Interviewer: The target is a LytTR family transcriptional regulator from a Bacteroidota bacterium, possibly just one domain of it: MEQMPLKWIALPQNGGYVLSDVKDILYCESDGNYSTVYMQDGSRHLACRKLKEMEARLPKECFVRIHHGYLVNLFHVKKYHRGDGGQVELSNGLRLDVSRRKKQAFLERLIVV

The starting binder is: NHLSFAETIPKLFKELKDKLAKQETLEDKIQVVQDTLNEYGMKMQAGEITKAEFDELAKLSNELKDKYEAELAAQ

In silico complex, binder last:
Amino acid sequence: MEQMPLKWIALPQNGGYVLSDVKDILYCESDGNYSTVYMQDGSRHLACRKLKEMEARLPKECFVRIHHGYLVNLFHVKKYHRGDGGQVELSNGLRLDVSRRKKQAFLERLIVV
Amino acid sequence: NHLSFAETIPKLFKELKDKLAKQETLEDKIQVVQDTLNEYGMKMQAGEITKAEFDELAKLSNELKDKYEAELAAQ
Repeated sequence: MEQMPLKWIALPQNGGYVLSDVKDILYCESDGNYSTVYMQDGSRHLACRKLKEMEARLPKECFVRIHHGYLVNLFHVKKYHRGDGGQVELSNGLRLDVSRRKKQAFLERLIVV
Repeated sequence: NHLSFAETIPKLFKELKDKLAKQETLEDKIQVVQDTLNEYGMKMQAGEITKAEFDELAKLSNELKDKYEAELAAQ
């Protein structure tokens, strides 16, 4: 399995930025006009960019859109549960829905045996 | 007391436009819009503006950002 790229993200905070390694991002969630970045350590950061912009700025080899509301870090996806679109399960045990429209593109990121 | 929706939007958006008038390049204008969007987000998290106020400011601000990005791409 390839190593996560070493890249930095500047997350907005009061009066500046918190700098974090992109590998520490679990997933991003949309609220339309902004995105919440959920970190491996349980912290959450607001980025006032739409999820489509987050998707374009984050490393494409590591992040995949699985739902209109979710952009996930593949290095933190541990399980896929079958269903219409199914669900991914992240390293912290969280399950996120995969939309039917996004299912095929997500599965194509995997080597299914 | 909070300003009303009708007072908050023009005030804050005018402040953004005043900042933009001071910028010389499209790249700097785009960055100022993004920084200001982040400020609006912080105000919303702090309860200083409502989500409805944030959404309207974001709509107006993103329209400007999209315009500047299109102008930059056309150069």

Designer: Every complex here is a computed model, so structures and binding outcomes alike are predictions rather than measurements.

Interviewer: The first step makes Asp35Gln and Asn38Pro in the binder's second helix. Asp35 grazes target Tyr17, and Asn38 rests against target Pro12. What happens?

Designer: The pair ranks far worse, and no reliable binding arrangement emerges. Proline lacks a backbone amide hydrogen and may disrupt the helix, though its effect isn't isolated.

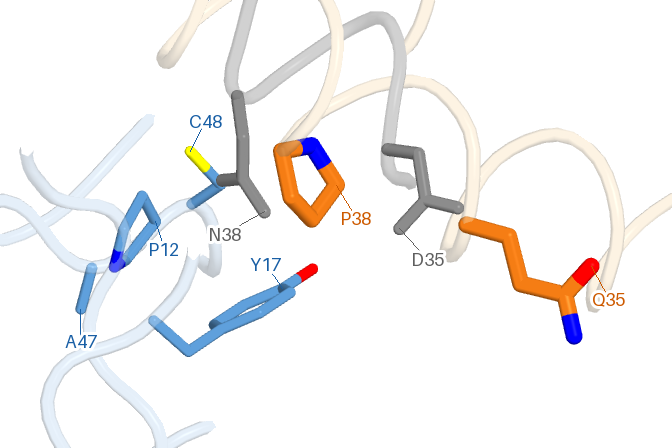
Asn38Pro and Asp35Gln near target Pro12, Tyr17 and Cys48, with old side chains gray, new ones orange and target residues blue. These views use one predicted model apiece and draw its polar contacts as dashes; the text follows the consensus of the predictions, so the two can differ.

Interviewer: Next come His2Asn, in a loop without lasting target contact, and Ala58Met, where the third helix meets target Asn33.

Designer: These are expected to enhance affinity greatly, and both enter the running best. Met58 reaches target Tyr34 and Cys48, plausibly filling space alanine leaves empty, while Asn2 stays uninvolved. Binder Asn38 also gains a hydrogen bond to target Tyr17, and binder Met42 now touches that ring and target Gly16.

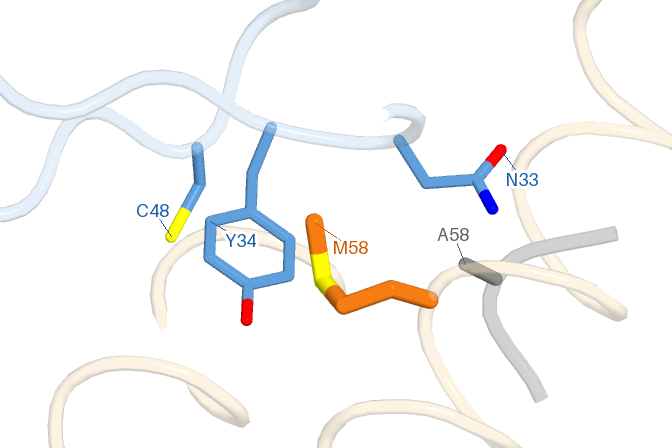
Ala58Met with target Asn33, Tyr34 and Cys48.

Interviewer: What about Leu37Ala with Phe54Tyr? Leu37 brushes target Cys48, while Phe54 lies against target Tyr34, Leu46 and Cys48.

Designer: That ranks much worse. Both positions keep their neighbors, but binder Asp66 loses a salt bridge to target Lys50. The added hydroxyl may suit this hydrophobic patch poorly, or alanine may weaken the binder's own packing.

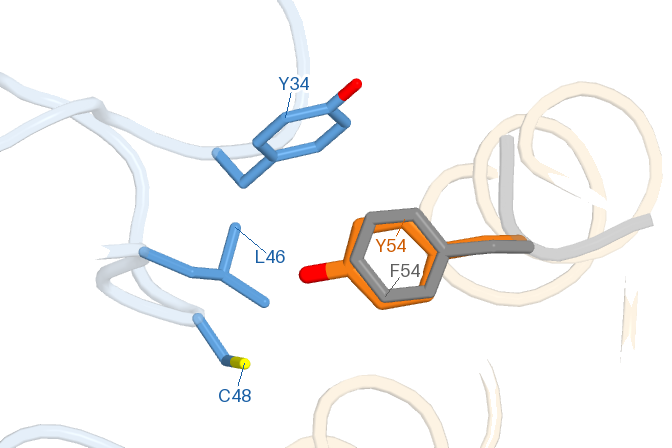
Phe54Tyr with target Tyr34, Leu46 and Cys48.

Interviewer: Then Asn38Tyr and Gln45Glu, replacing the hydrogen-bond partner of target Tyr17 and a side chain lying on target Leu46?

Designer: A large drop in affinity is expected. Tyr38 meets target Pro12 but forfeits the hydrogen bond, and Glu45 only skims target Asn14 and Leu46. Binder Met42 and Phe54 lose contacts too, suggesting a looser fit overall.

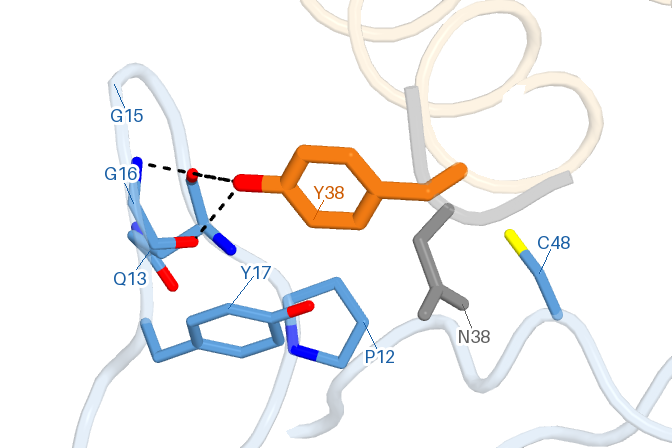
Asn38Tyr with target Pro12, Tyr17, Cys48 and nearby residues.

Interviewer: How do Phe54Trp and Asp55Asn fare? Phe54 covers target Tyr34, Leu46 and Cys48, and Asp55 hydrogen-bonds to that tyrosine.

Designer: They rank far worse. Trp54 misses target Cys48, Asn55 lacks the hydrogen bond, and binder Met58 leaves target Tyr34. A bulkier ring and a weaker acceptor could each unsettle this cluster.

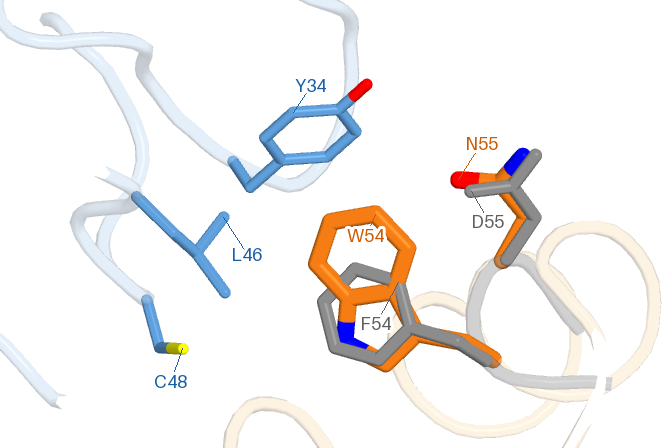
Phe54Trp and Asp55Asn with target Tyr34, Leu46 and Cys48.

Interviewer: And Asn38Gly alone, at the residue bonded to target Tyr17?

Designer: It is expected to reduce affinity. The binder repositions, with Gly38 hardly reaching target Pro12 and Cys48. Binder Asp35 takes over the bond to Tyr17, but binder Met42 loses target Gly16 and Tyr17. Asparagine probably helps set the helix in place, and glycine may also make it floppier.

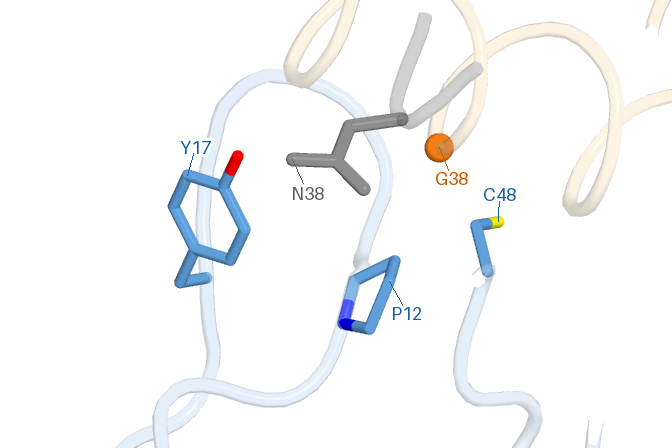
Asn38Gly with target Pro12, Tyr17 and Cys48.

Interviewer: Now Gly41Leu joins Gln45Glu. Gly41 lightly touches target Leu46 and Cys48, and Gln45 leans on that leucine.

Designer: The result ranks much worse. Leu41 contacts target Tyr34, Leu46, Ala47 and Cys48, and Glu45 keeps Leu46. Yet the binder shifts, pulling its Asn38 and Met42 off target Tyr17. Leucine may act as a wedge, though the glutamate could also contribute.

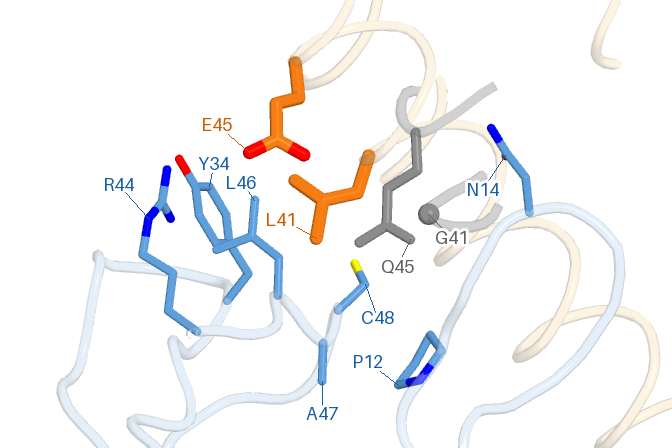
Gly41Leu and Gln45Glu with target Tyr34, Leu46, Ala47, Cys48 and neighbors.

Interviewer: What of Ala46Phe with Phe54His? Binder Ala46 just reaches target Asn14, and Phe54 sits on target Tyr34, Leu46 and Cys48.

Designer: Affinity is expected to fall sharply, and the model finds no trustworthy placement. Histidine may be too polar for that patch, or the new phenylalanine may crowd the target's loop.

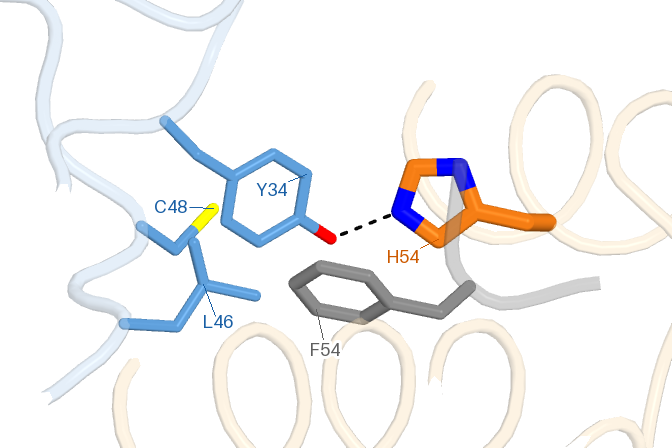
Phe54His with target Tyr34, Leu46 and Cys48.

Interviewer: Next are Leu37Met, at a faint contact with target Cys48, and Glu48Lys, in a binder loop with no persistent target partner.

Designer: This ranks better, and both mutations join the running best. Met37 still only brushes the cysteine and Lys48 finds no partner, though binder Ala46 settles against target Asn14. The contacts don't really explain the gain.

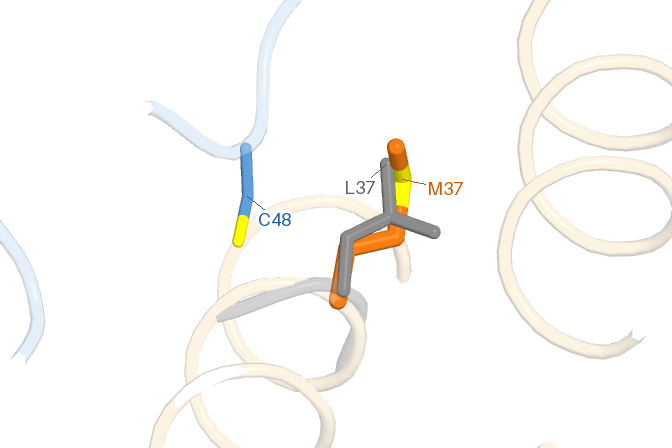
Leu37Met with target Cys48.

Interviewer: Then Gly41Ala and Gln45Val? Gly41 skims target Leu46 and Cys48, while Gln45 touches Leu46 and now hydrogen-bonds to the backbone of target Pro12.

Designer: They are expected to reduce affinity greatly. Ala41 adds no firm contact, and Val45 merely grazes target Asn14. Valine's side chain cannot hydrogen-bond and is probably too short to reach the leucine, while even a methyl at 41 might crowd the interface.

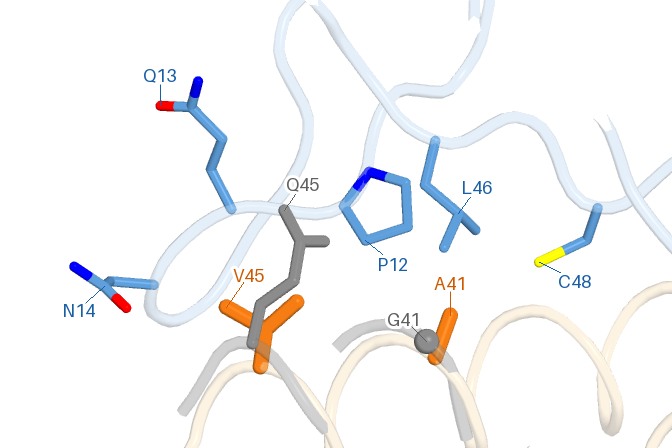
Gln45Val and Gly41Ala with target Pro12, Asn14, Leu46 and Cys48.

Interviewer: How about Ala46Asn and Met58Val? Ala46 rests on target Asn14, and Met58 on target Tyr34 and Cys48.

Designer: The design ranks far worse. Asn46 adds a hydrogen bond to target Asn14, but binder Gln45 loses its hold. Val58 touches only target Asn33, as alanine did, which suggests this position needs a long side chain.

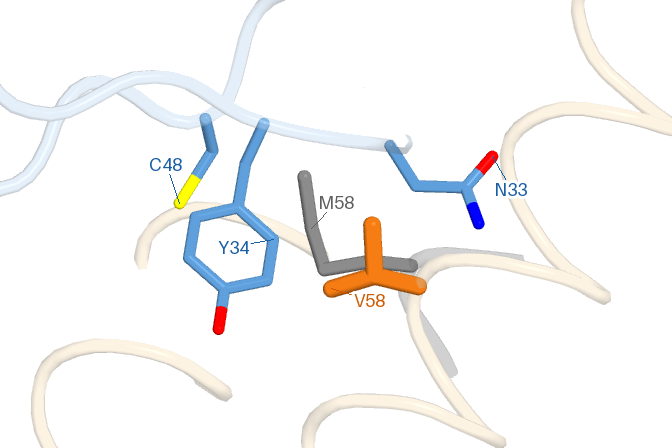
Met58Val with target Asn33, Tyr34 and Cys48.

Interviewer: Met42Phe comes alone, where methionine spans target Pro12, Gln13, Gly16 and Tyr17.

Designer: It ranks about the same, so the running best keeps methionine. Phe42 covers similar ground, trading target Gln13 for Gly15, with small gains and losses nearby. This surface seems to accept either large hydrophobic side chain.

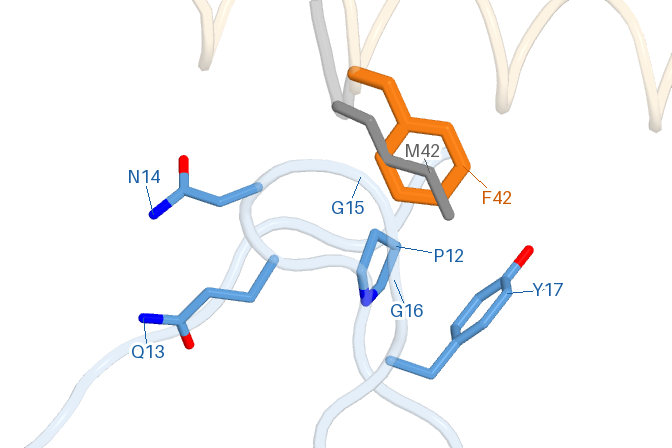
Met42Phe with target Pro12 through Tyr17.

Interviewer: And Asp55Met with Lys59Phe? Asp55 hydrogen-bonds to target Tyr34, and Lys59 lightly touches target Asn33.

Designer: A steep loss of affinity is expected, with no dependable complex predicted. Replacing two charged residues with hydrophobic ones probably suits this polar edge badly, and methionine is a poor substitute for aspartate as an acceptor.

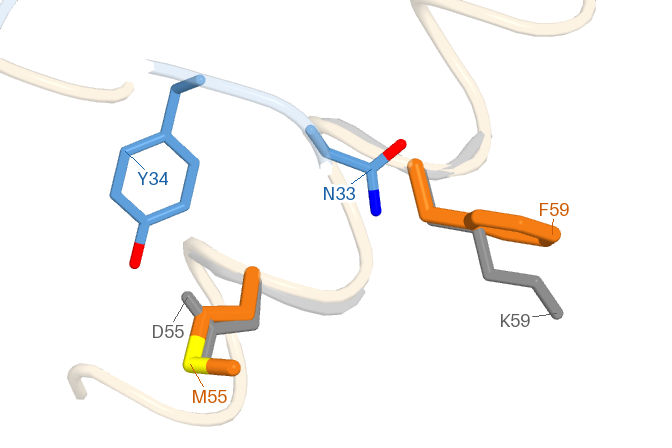
Asp55Met and Lys59Phe, laid onto the earlier design's pose, with target Asn33 and Tyr34.

Interviewer: Next, Asn38Val and Gln45Trp change the residues bonded to target Tyr17 and the target's Pro12 backbone.

Designer: That ranks much worse. Both bonds disappear and the binder moves, putting Val38 on target Pro12 and Trp45 against target Thr36, Arg44, His45 and Leu46. Binder Gln34 also loses target Cys48 and Arg49. The new packing apparently cannot replace those polar anchors.

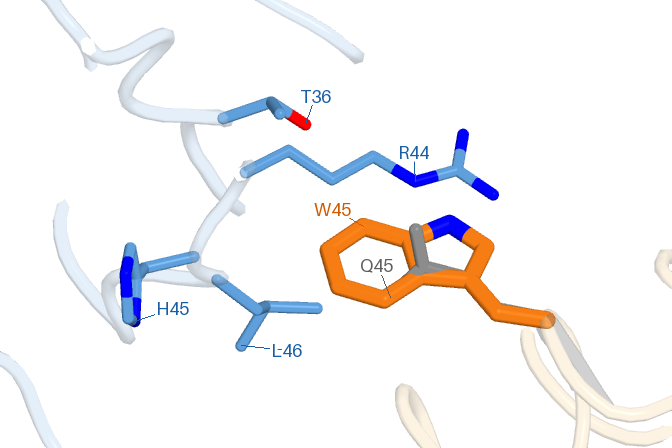
Gln45Trp with target Thr36, Arg44, His45 and Leu46, the old binder laid onto the new pose.

Interviewer: What about Asn38Leu and Gln45Asn, at those same partners of target Tyr17 and Pro12?

Designer: These are expected to reduce affinity substantially. Leu38 touches target Cys48 instead of bonding to Tyr17. Asn45 preserves the backbone bond but misses target Leu46, so glutamine's length may matter alongside its amide.

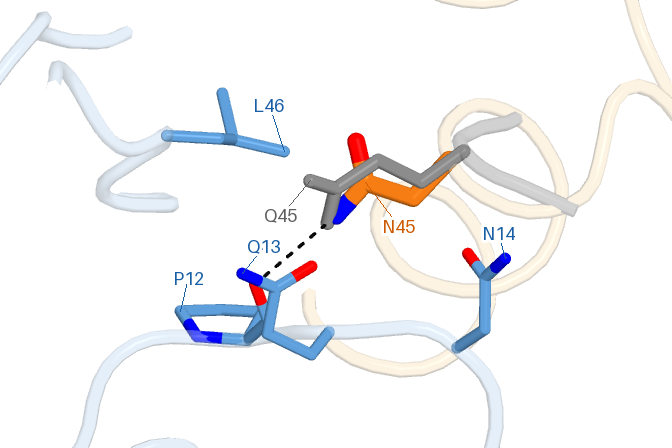
Gln45Asn with target Pro12, Gln13, Asn14 and Leu46.

Interviewer: Now Gln34Asp. Binder Gln34 hydrogen-bonds to the backbone of target Cys48 and lies against target Arg49.

Designer: It is expected to enhance affinity and is carried forward. Asp34 forms salt bridges with target Arg49 and Arg57, plus a backbone hydrogen bond with Arg49, which binder Asn38 now bonds to as well. Attraction to the arginines probably outweighs repulsion from nearby target Glu53.

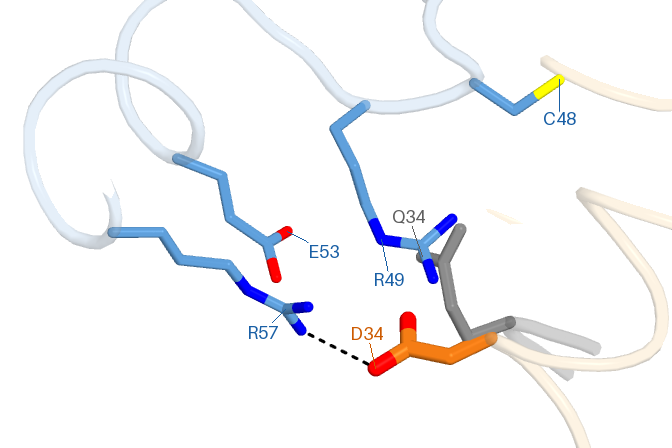
Gln34Asp with target Cys48, Arg49, Glu53 and Arg57.

Interviewer: Which design is best overall?

Designer: The one carrying His2Asn, Gln34Asp, Leu37Met, Glu48Lys and Ala58Met, which ranks far better than the start and has a confidently predicted interface: NNLSFAETIPKLFKELKDKLAKQETLEDKIQVVDDTMNEYGMKMQAGKITKAEFDELMKLSNELKDKYEAELAAQ

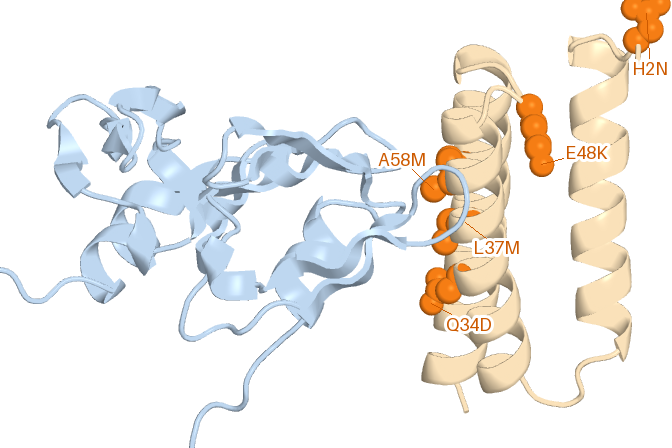
The whole final complex, with the target pale blue, the binder pale orange and side chains that differ from the start as orange spheres.

Interviewer: What does this target want from a binder?

Designer: The predictions favor hydrophobic packing framed by precise polar contacts. Binder Phe54 and a long side chain like Met58 cover the patch formed by target Tyr34, Leu46 and Cys48. Methionine or phenylalanine at binder position 42 covers target Pro12, Gly16 and Tyr17.

Around these, they favor binder Asp34 facing the target's arginines, Asn38 bonding to target Tyr17 and Arg49, Gln45 linking target Pro12 and Leu46, and Asp55 bonding to target Tyr34. Binder Lys65 and Asp66 add modelled salt bridges to target Glu53 and Lys50.

On the binder, they argue against proline or glycine at 38, enlarging Gly41 or Ala46, other rings at 54, shortening 58, and making the polar anchors hydrophobic. Most of those warnings come from paired mutations, so individual blame remains uncertain.